The starting design is an antibody Fv that rests its heavy-chain CDR-H3 loop on a hydrophobic patch of arsenate reductase (glutaredoxin) from Nitrospirales.

Target: MADILIYHKPTCSTCRQVIKLVEESGQPFTTINYYEKTFSKSTLKGLLKKAGIKSSEIIRKKEEIYKKLNLQDSEFTDDELLDILIKHPDLIQRPLVQKGDQVILARPPETVSKILN

Starting design: VH: EVQLVESGGGVVQPGRSLRLSCAASGFTVGKASMHWVRQAPGKGLEWVAVIIAGSNKKYYADSVKGRFTISRDNSKSTLYLQMNNLRAEDTAVYYCARSLLFLDPPIDRYYYSIQYWGQGTLVTVSS VL: QSVLTQPPSVSAAPGQKVTISCSGSSSNIGRYDVSWYQQLPGTAPKLLIYDNNQRPSGIPDRFSGSKSGTSATLGITGLQTGDEADYYCGTSDSSANRVVFGGGTKLTVL

Structure prediction before any mutation:
Amino acid sequence: MADILIYHKPTCSTCRQVIKLVEESGQPFTTINYYEKTFSKSTLKGLLKKAGIKSSEIIRKKEEIYKKLNLQDSEFTDDELLDILIKHPDLIQRPLVQKGDQVILARPPETVSKILN
Amino acid sequence: EVQLVESGGGVVQPGRSLRLSCAASGFTVGKASMHWVRQAPGKGLEWVAVIIAGSNKKYYADSVKGRFTISRDNSKSTLYLQMNNLRAEDTAVYYCARSLLFLDPPIDRYYYSIQYWGQGTLVTVSS
Amino acid sequence: QSVLTQPPSVSAAPGQKVTISCSGSSSNIGRYDVSWYQQLPGTAPKLLIYDNNQRPSGIPDRFSGSKSGTSATLGITGLQTGDEADYYCGTSDSSANRVVFGGGTKLTVL
């Protein structure tokens, strides 16, 4: 049974670096490609709550979809942003790493060491 | 605490004009996609118009195109519907409404629902 | 005629289950997410279901939604007299770049 969950995009270099660090720790883990197994609102909300971060802090503002949706000229609550994020995986900053009740956004990759203890 | 309060409804003769207002609070009206939706007495919902967040692009139902104009004043947090050349079939309760986003035209398959509705203002077009 | 087709009425006893259908086409339900709205007598519509099957905060889980192909379904279990209302499906339509609603379904709780 895997104790660590890594929510990732396979083509993301930061995600690969984090996976490598977790693999090198010897701890069991599972990767979840959130482009294939998309987030539910409740799952993403729970991860962010455990990480102590707001949905506004994980938006990838440089993505083309951010501009196409005109998000720079719009205003949303954290709950409303969750509805947008779950529909548009490109907007979600990665990787999110969970071990039990601990969740972190592992950027830069070496911060994952905080959860490997 | 999003609130939408419509006003300006009343009885008017065919061919006349009327301007509806919608006072918005709890959000920045210029940063949301805002709609008018109407409901004739005893009938279903009919979408009327949208003004899109930020860009101020506007779209209208065919039934009102050329006669109605949606607009907003961000400094007053107010949405407007200018209704010209009114007809009997324009008789309805007019709802101010907000959606999270409105896509135009959709390149992907997403639609954003109308989350918040005002209580409506009645427009009666009668001679 | 409404672009989206709903039965004009449905009825069931308190405690029972009903479903309300919404039939469309490839230009609307077949392409876009579906929402459902509840309109209690004399009131404004209220969002009941969004994104096909999501409930806003405060909507009990006895309300459910689903979508298959060009059709959507609203399910209501454990019917209560307070559920007596008109129900509308809504979505987008690619041919007119607009919001479309179903004609509405009157639910009577007998």

Numbering is sequential along each chain. Heavy-chain L100, L101 and L103 cover target L69, L71, F76 and I84, while heavy-chain Y110, Y111 and Y112 gather around target K87 and H88. Light-chain D33 and D51 form salt bridges with that lysine. All structures and outcomes are computed rather than measured, with variants judged by how a structure prediction model scores their interfaces.

## Mutant 1

What happens with D to T at light-chain position 33, in CDR-L1?

Prediction: The mutant is far inferior by the score. Neutral threonine cannot replace aspartate's salt bridge to target K87, which may be why no reliable binding pose emerges.

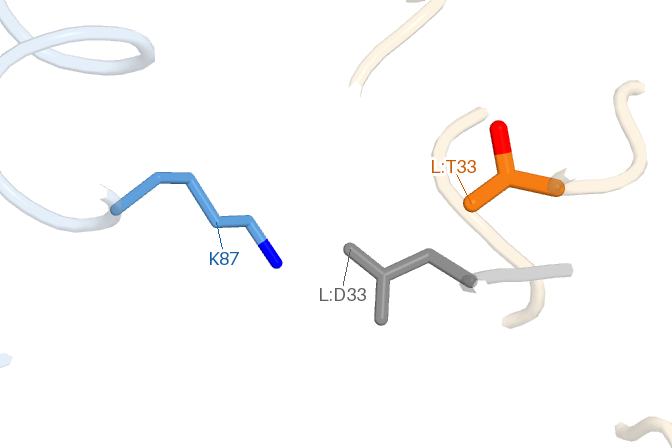
Light-chain D to T at position 33 beside target K87, with the old side chain gray, the new orange and the target blue. The close-ups each come from a single predicted structure, whose polar contacts are dashed; the text counts only contacts that most of the models share.

## Mutant 2

How do P to A at heavy-chain position 106 and A to S at light-chain position 96 fare together?

Prediction: Superior by the score, this mutant becomes the parent sequence. Neither CDR3 position holds a lasting target contact before or after, but heavy-chain D108 gains a salt bridge to target K68. Removing proline may let the loop adjust, though neither change can be credited alone.

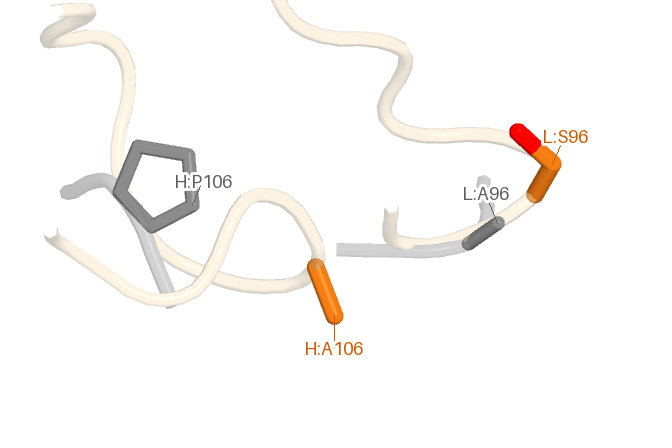
Heavy-chain P to A at position 106 and light-chain A to S at position 96, with the old binder overlaid on the new pose.

## Mutant 3

What follows from Y to I at heavy-chain position 112, in CDR-H3?

Prediction: By the score, it is far inferior to the parent sequence. Tyrosine lies against target I84 and K87 and hydrogen-bonds to H88. Isoleucine, shorter and without a hydroxyl, keeps none of this, and new contacts elsewhere apparently cannot compensate.

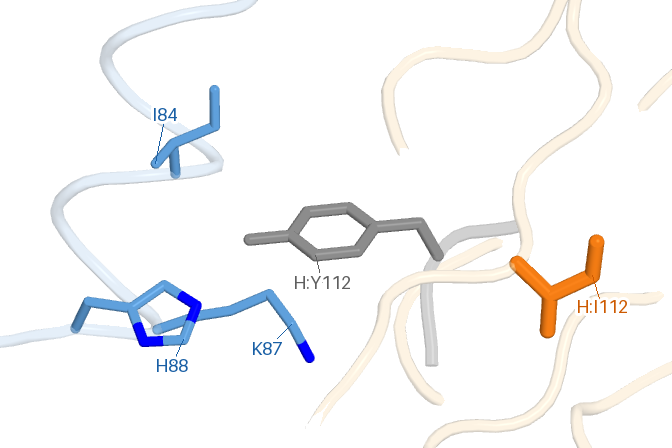
Heavy-chain Y to I at position 112, with target I84, K87 and H88.

## Mutant 4

What about Y to R at neighboring heavy-chain position 111?

Prediction: The result is far inferior by the score. Tyrosine's backbone hydrogen-bonds to target K87, whereas arginine finds no stable contact, and the salt bridge to target K68 disappears. The ring may help position the backbone.

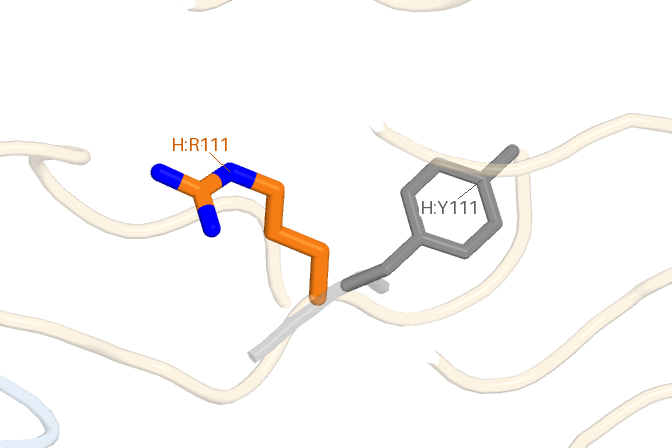
Heavy-chain Y to R at position 111, with the old binder overlaid on the new pose.

## Mutant 5

What comes of pairing Y to K at heavy-chain position 110 with D to A at light-chain position 33?

Prediction: The pair is far inferior by the score, and its placement is uncertain. It removes a ring resting on target H88 and an acid paired with target K87. Either loss could matter, although mutant 1 suggests the acid is important.

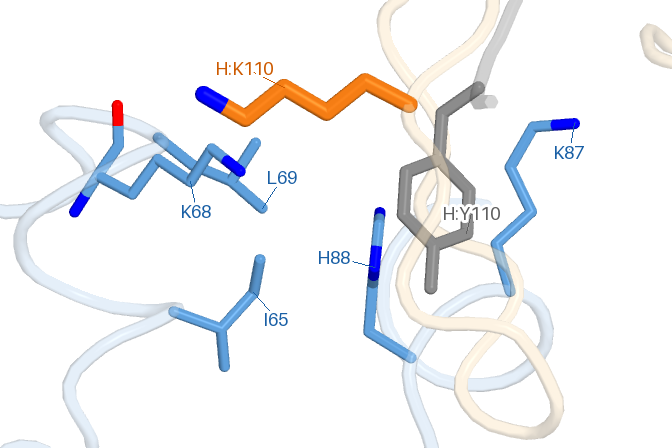
Heavy-chain Y to K at position 110, overlaid on the earlier pose, with target I65, K68, L69, K87 and H88.

## Mutant 6

How does Y to W at heavy-chain position 112 compare?

Prediction: Tryptophan is inferior by the score. It loses tyrosine's contacts with target I84, K87 and H88, and heavy-chain L101 leaves target F76 and I84. Being aromatic seems insufficient here.

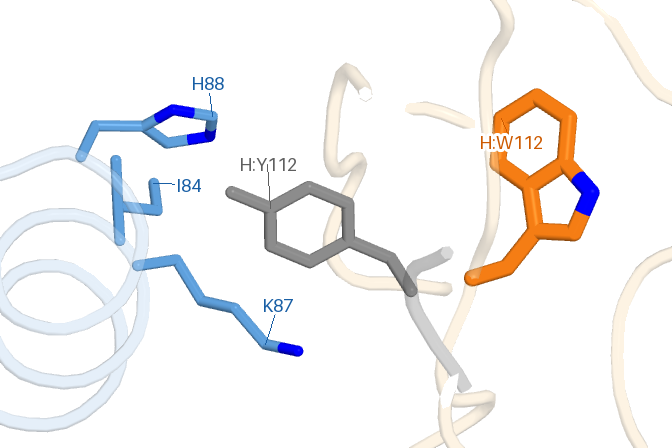
Heavy-chain Y to W at position 112, with target I84, K87 and H88.

## Mutant 7

What does L to I at heavy-chain position 103 do?

Prediction: It leaves the design inferior by the score. Both isomers touch target L69, and heavy-chain K31 gains a backbone hydrogen bond to target E75, so the contacts do not explain the decline.

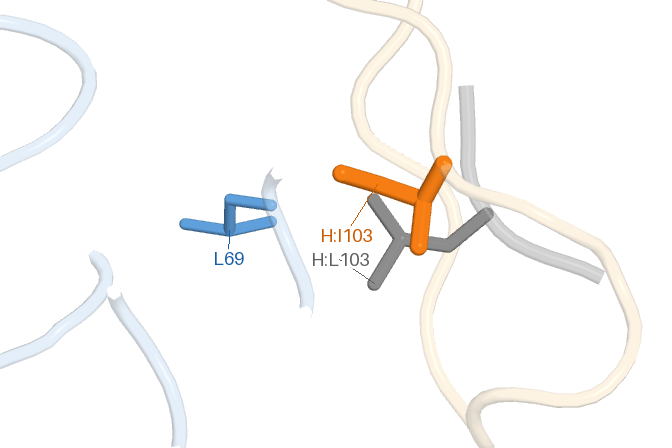
Heavy-chain L to I at position 103, with target L69.

## Mutant 8

Where does L to F at heavy-chain position 101 leave the design?

Prediction: The score marks it as far inferior. Leucine nestles among target L69, L71, F76 and I84, while phenylalanine keeps only F76. Hydrogen bonds to target K87 and H88 and the K68 salt bridge also go, suggesting that the ring fits poorly and shifts the loop.

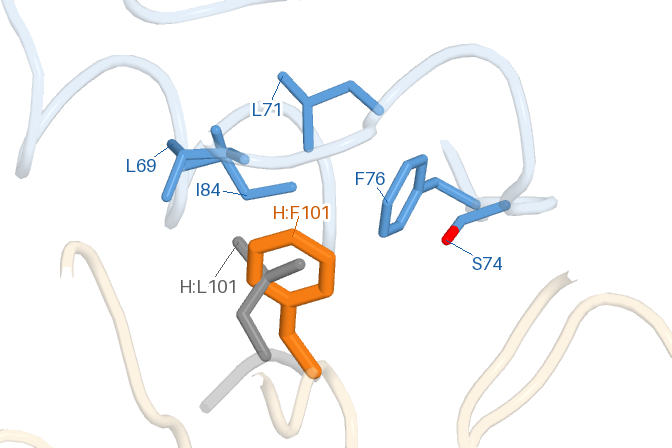
Heavy-chain L to F at position 101, with target L69, L71, S74, F76 and I84.

## Mutant 9

What if heavy-chain F to L at position 27 (CDR-H1) accompanies heavy-chain G to L at position 54 (CDR-H2)?

Prediction: Together they are far inferior by the score. Position 27 only grazes target E75 either way, while position 54 goes from brushing target N70 and D73 to resting against them. CDR-H3, however, loses the salt bridge to target K68 and heavy-chain L103's contact with target L69. Either change could be responsible.

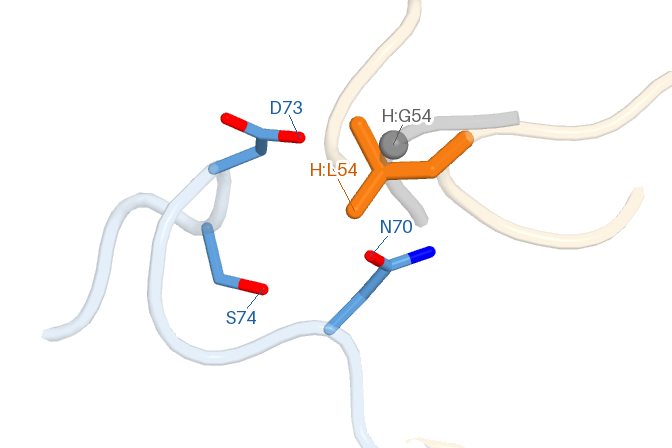
Heavy-chain G to L at position 54, with target N70, D73 and S74.

## Mutant 10

How does Y to H at heavy-chain position 112 fare?

Prediction: Histidine proves far inferior by the score, giving no dependable pose. Its smaller ring may be unable to both lie against target I84 and K87 and reach H88, as tyrosine does.

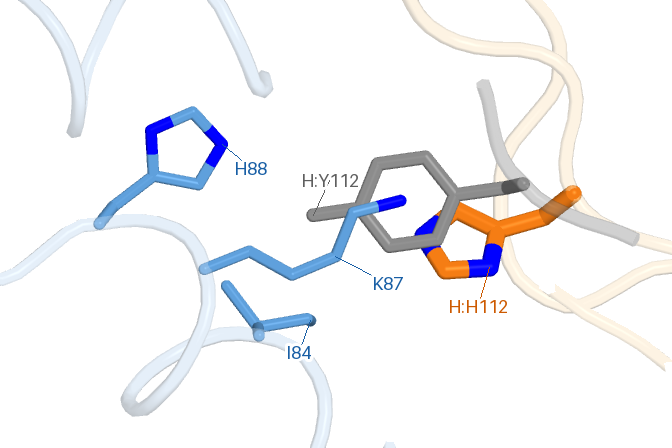
Heavy-chain Y to H at position 112, with target I84, K87 and H88.

## Mutant 11

What results from L to G at heavy-chain position 101?

Prediction: This mutant is far inferior by the score and cannot be placed reliably. Glycine offers no side chain to target L69, L71, F76 and I84, probably leaving the patch unfilled and the loop looser.

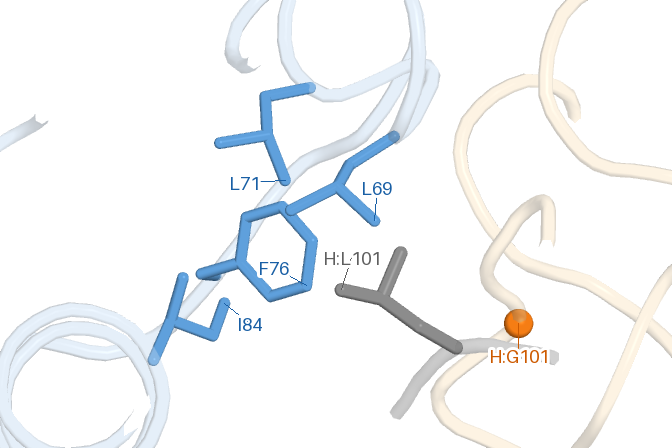
Heavy-chain L to G at position 101, with target L69, L71, F76 and I84.

## Mutant 12

What is the effect of K to M at position 31 with Y to Q at position 110, both heavy-chain changes?

Prediction: By the score, the combination is far inferior, and its pose is unresolved. In the parent sequence, the CDR-H1 lysine lies along target D73, S74 and E75, forming a salt bridge with E75, and the tyrosine meets target H88. Charge and ring go together, so their effects cannot be separated.

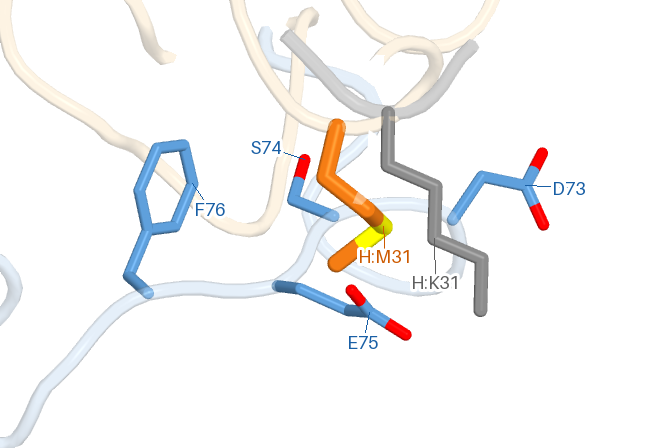
Heavy-chain K to M at position 31, overlaid on the earlier pose, with target D73, S74, E75 and F76.

## Mutant 13

How do the heavy-chain changes Y to T at position 111 and Q to M at position 115 combine?

Prediction: They yield a design far inferior by the score, with no trustworthy pose. The original tyrosine bonds through its backbone to target K87, while the glutamine, late in CDR-H3, only skims target E80. Mutant 4 casts suspicion on losing tyrosine, but methionine may contribute.

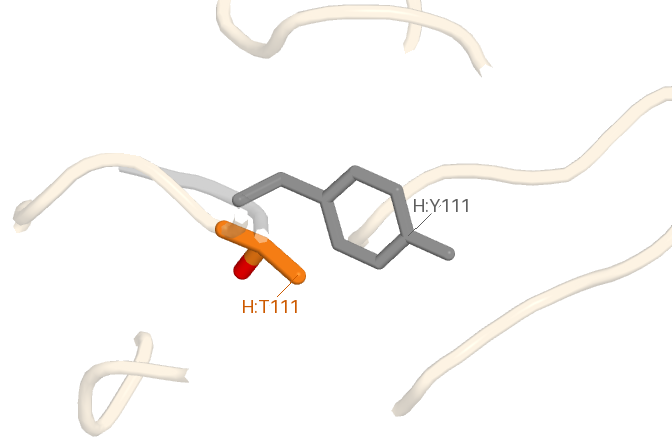
Heavy-chain Y to T at position 111, overlaid on the earlier pose.

## Mutant 14

What happens with Y to L at heavy-chain position 112?

Prediction: Leucine is far inferior by the score. Tyrosine's contacts with target I84, K87 and H88 vanish, and heavy-chain L101 slips off target F76 and I84. Hydrophobicity alone appears no substitute for a ring bearing a hydroxyl.

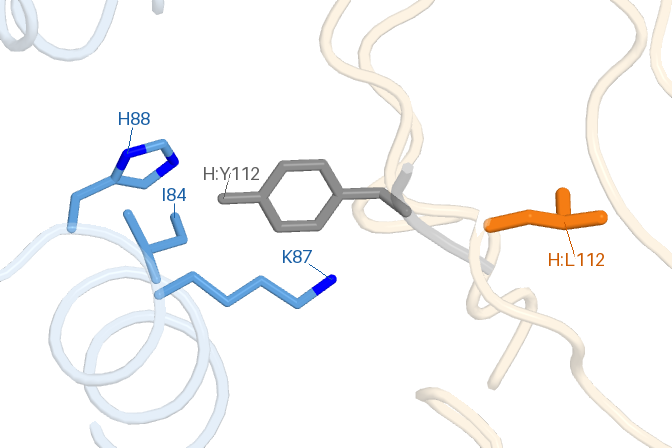
Heavy-chain Y to L at position 112, with target I84, K87 and H88.

## Mutant 15

What does L to F at heavy-chain position 100 do?

Prediction: The mutant is superior by the score and becomes the parent sequence. Phenylalanine keeps leucine's contacts with target F76 and E80 and adds D83 and I84, plausibly because its broad ring covers more of the helix. Heavy-chain F102 also settles against target I84, K87 and H88, although heavy-chain L101 and L103 give up some contacts.

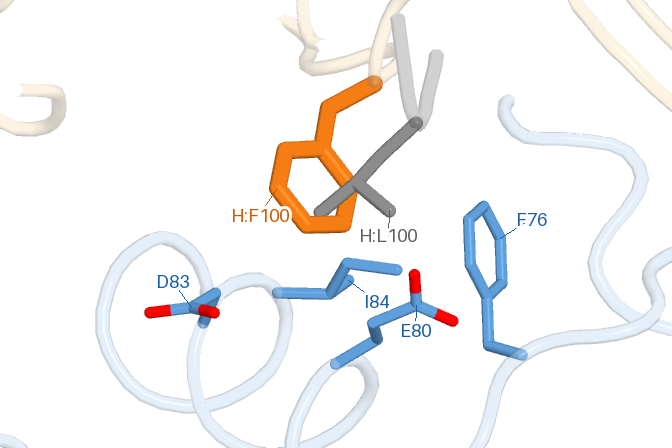
Heavy-chain L to F at position 100, with target F76, E80, D83 and I84.

## What this target wants

The best design, far superior to the start by the score, carries heavy-chain L to F at position 100, heavy-chain P to A at position 106 and light-chain A to S at position 96.

Final design: VH: EVQLVESGGGVVQPGRSLRLSCAASGFTVGKASMHWVRQAPGKGLEWVAVIIAGSNKKYYADSVKGRFTISRDNSKSTLYLQMNNLRAEDTAVYYCARSFLFLDPAIDRYYYSIQYWGQGTLVTVSS VL: QSVLTQPPSVSAAPGQKVTISCSGSSSNIGRYDVSWYQQLPGTAPKLLIYDNNQRPSGIPDRFSGSKSGTSATLGITGLQTGDEADYYCGTSDSSSNRVVFGGGTKLTVL

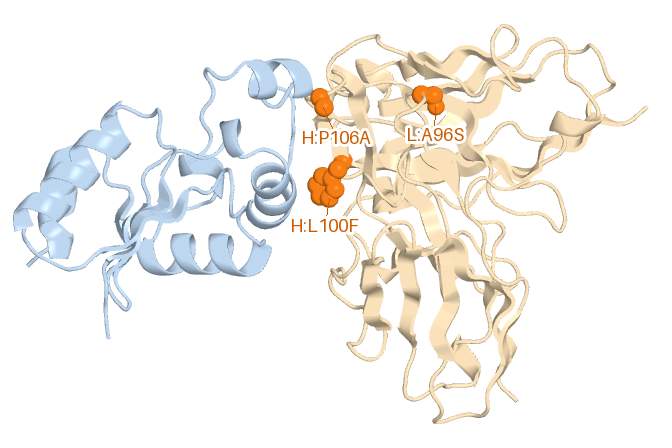
The final complex, with the target pale blue, the binder pale orange and changed side chains as orange spheres.

The predictions favor a closely fitted hydrophobic center, with heavy-chain phenylalanine at 100 and 102 and leucine at 101 and 103. Complementary charges surround it in the confidently modelled final interface: light-chain D33 and D51 face target K87, heavy-chain K31 faces target E75, and heavy-chain D108 faces target K68. Hydrogen bonds join heavy-chain T28 to target E75, and light-chain Y50 to target K41 and D83.

They also favor keeping the heavy-chain tyrosines at 110 to 112, with cautions. Position 110 is never changed alone, and in the final pose it moves to target K68 and L69, while the other tyrosines no longer show steady contacts. The changes the predictions most clearly warn against are removing the acid at light-chain 33, putting a ring or glycine at heavy-chain 101, and replacing heavy-chain Y112, even with another aromatic.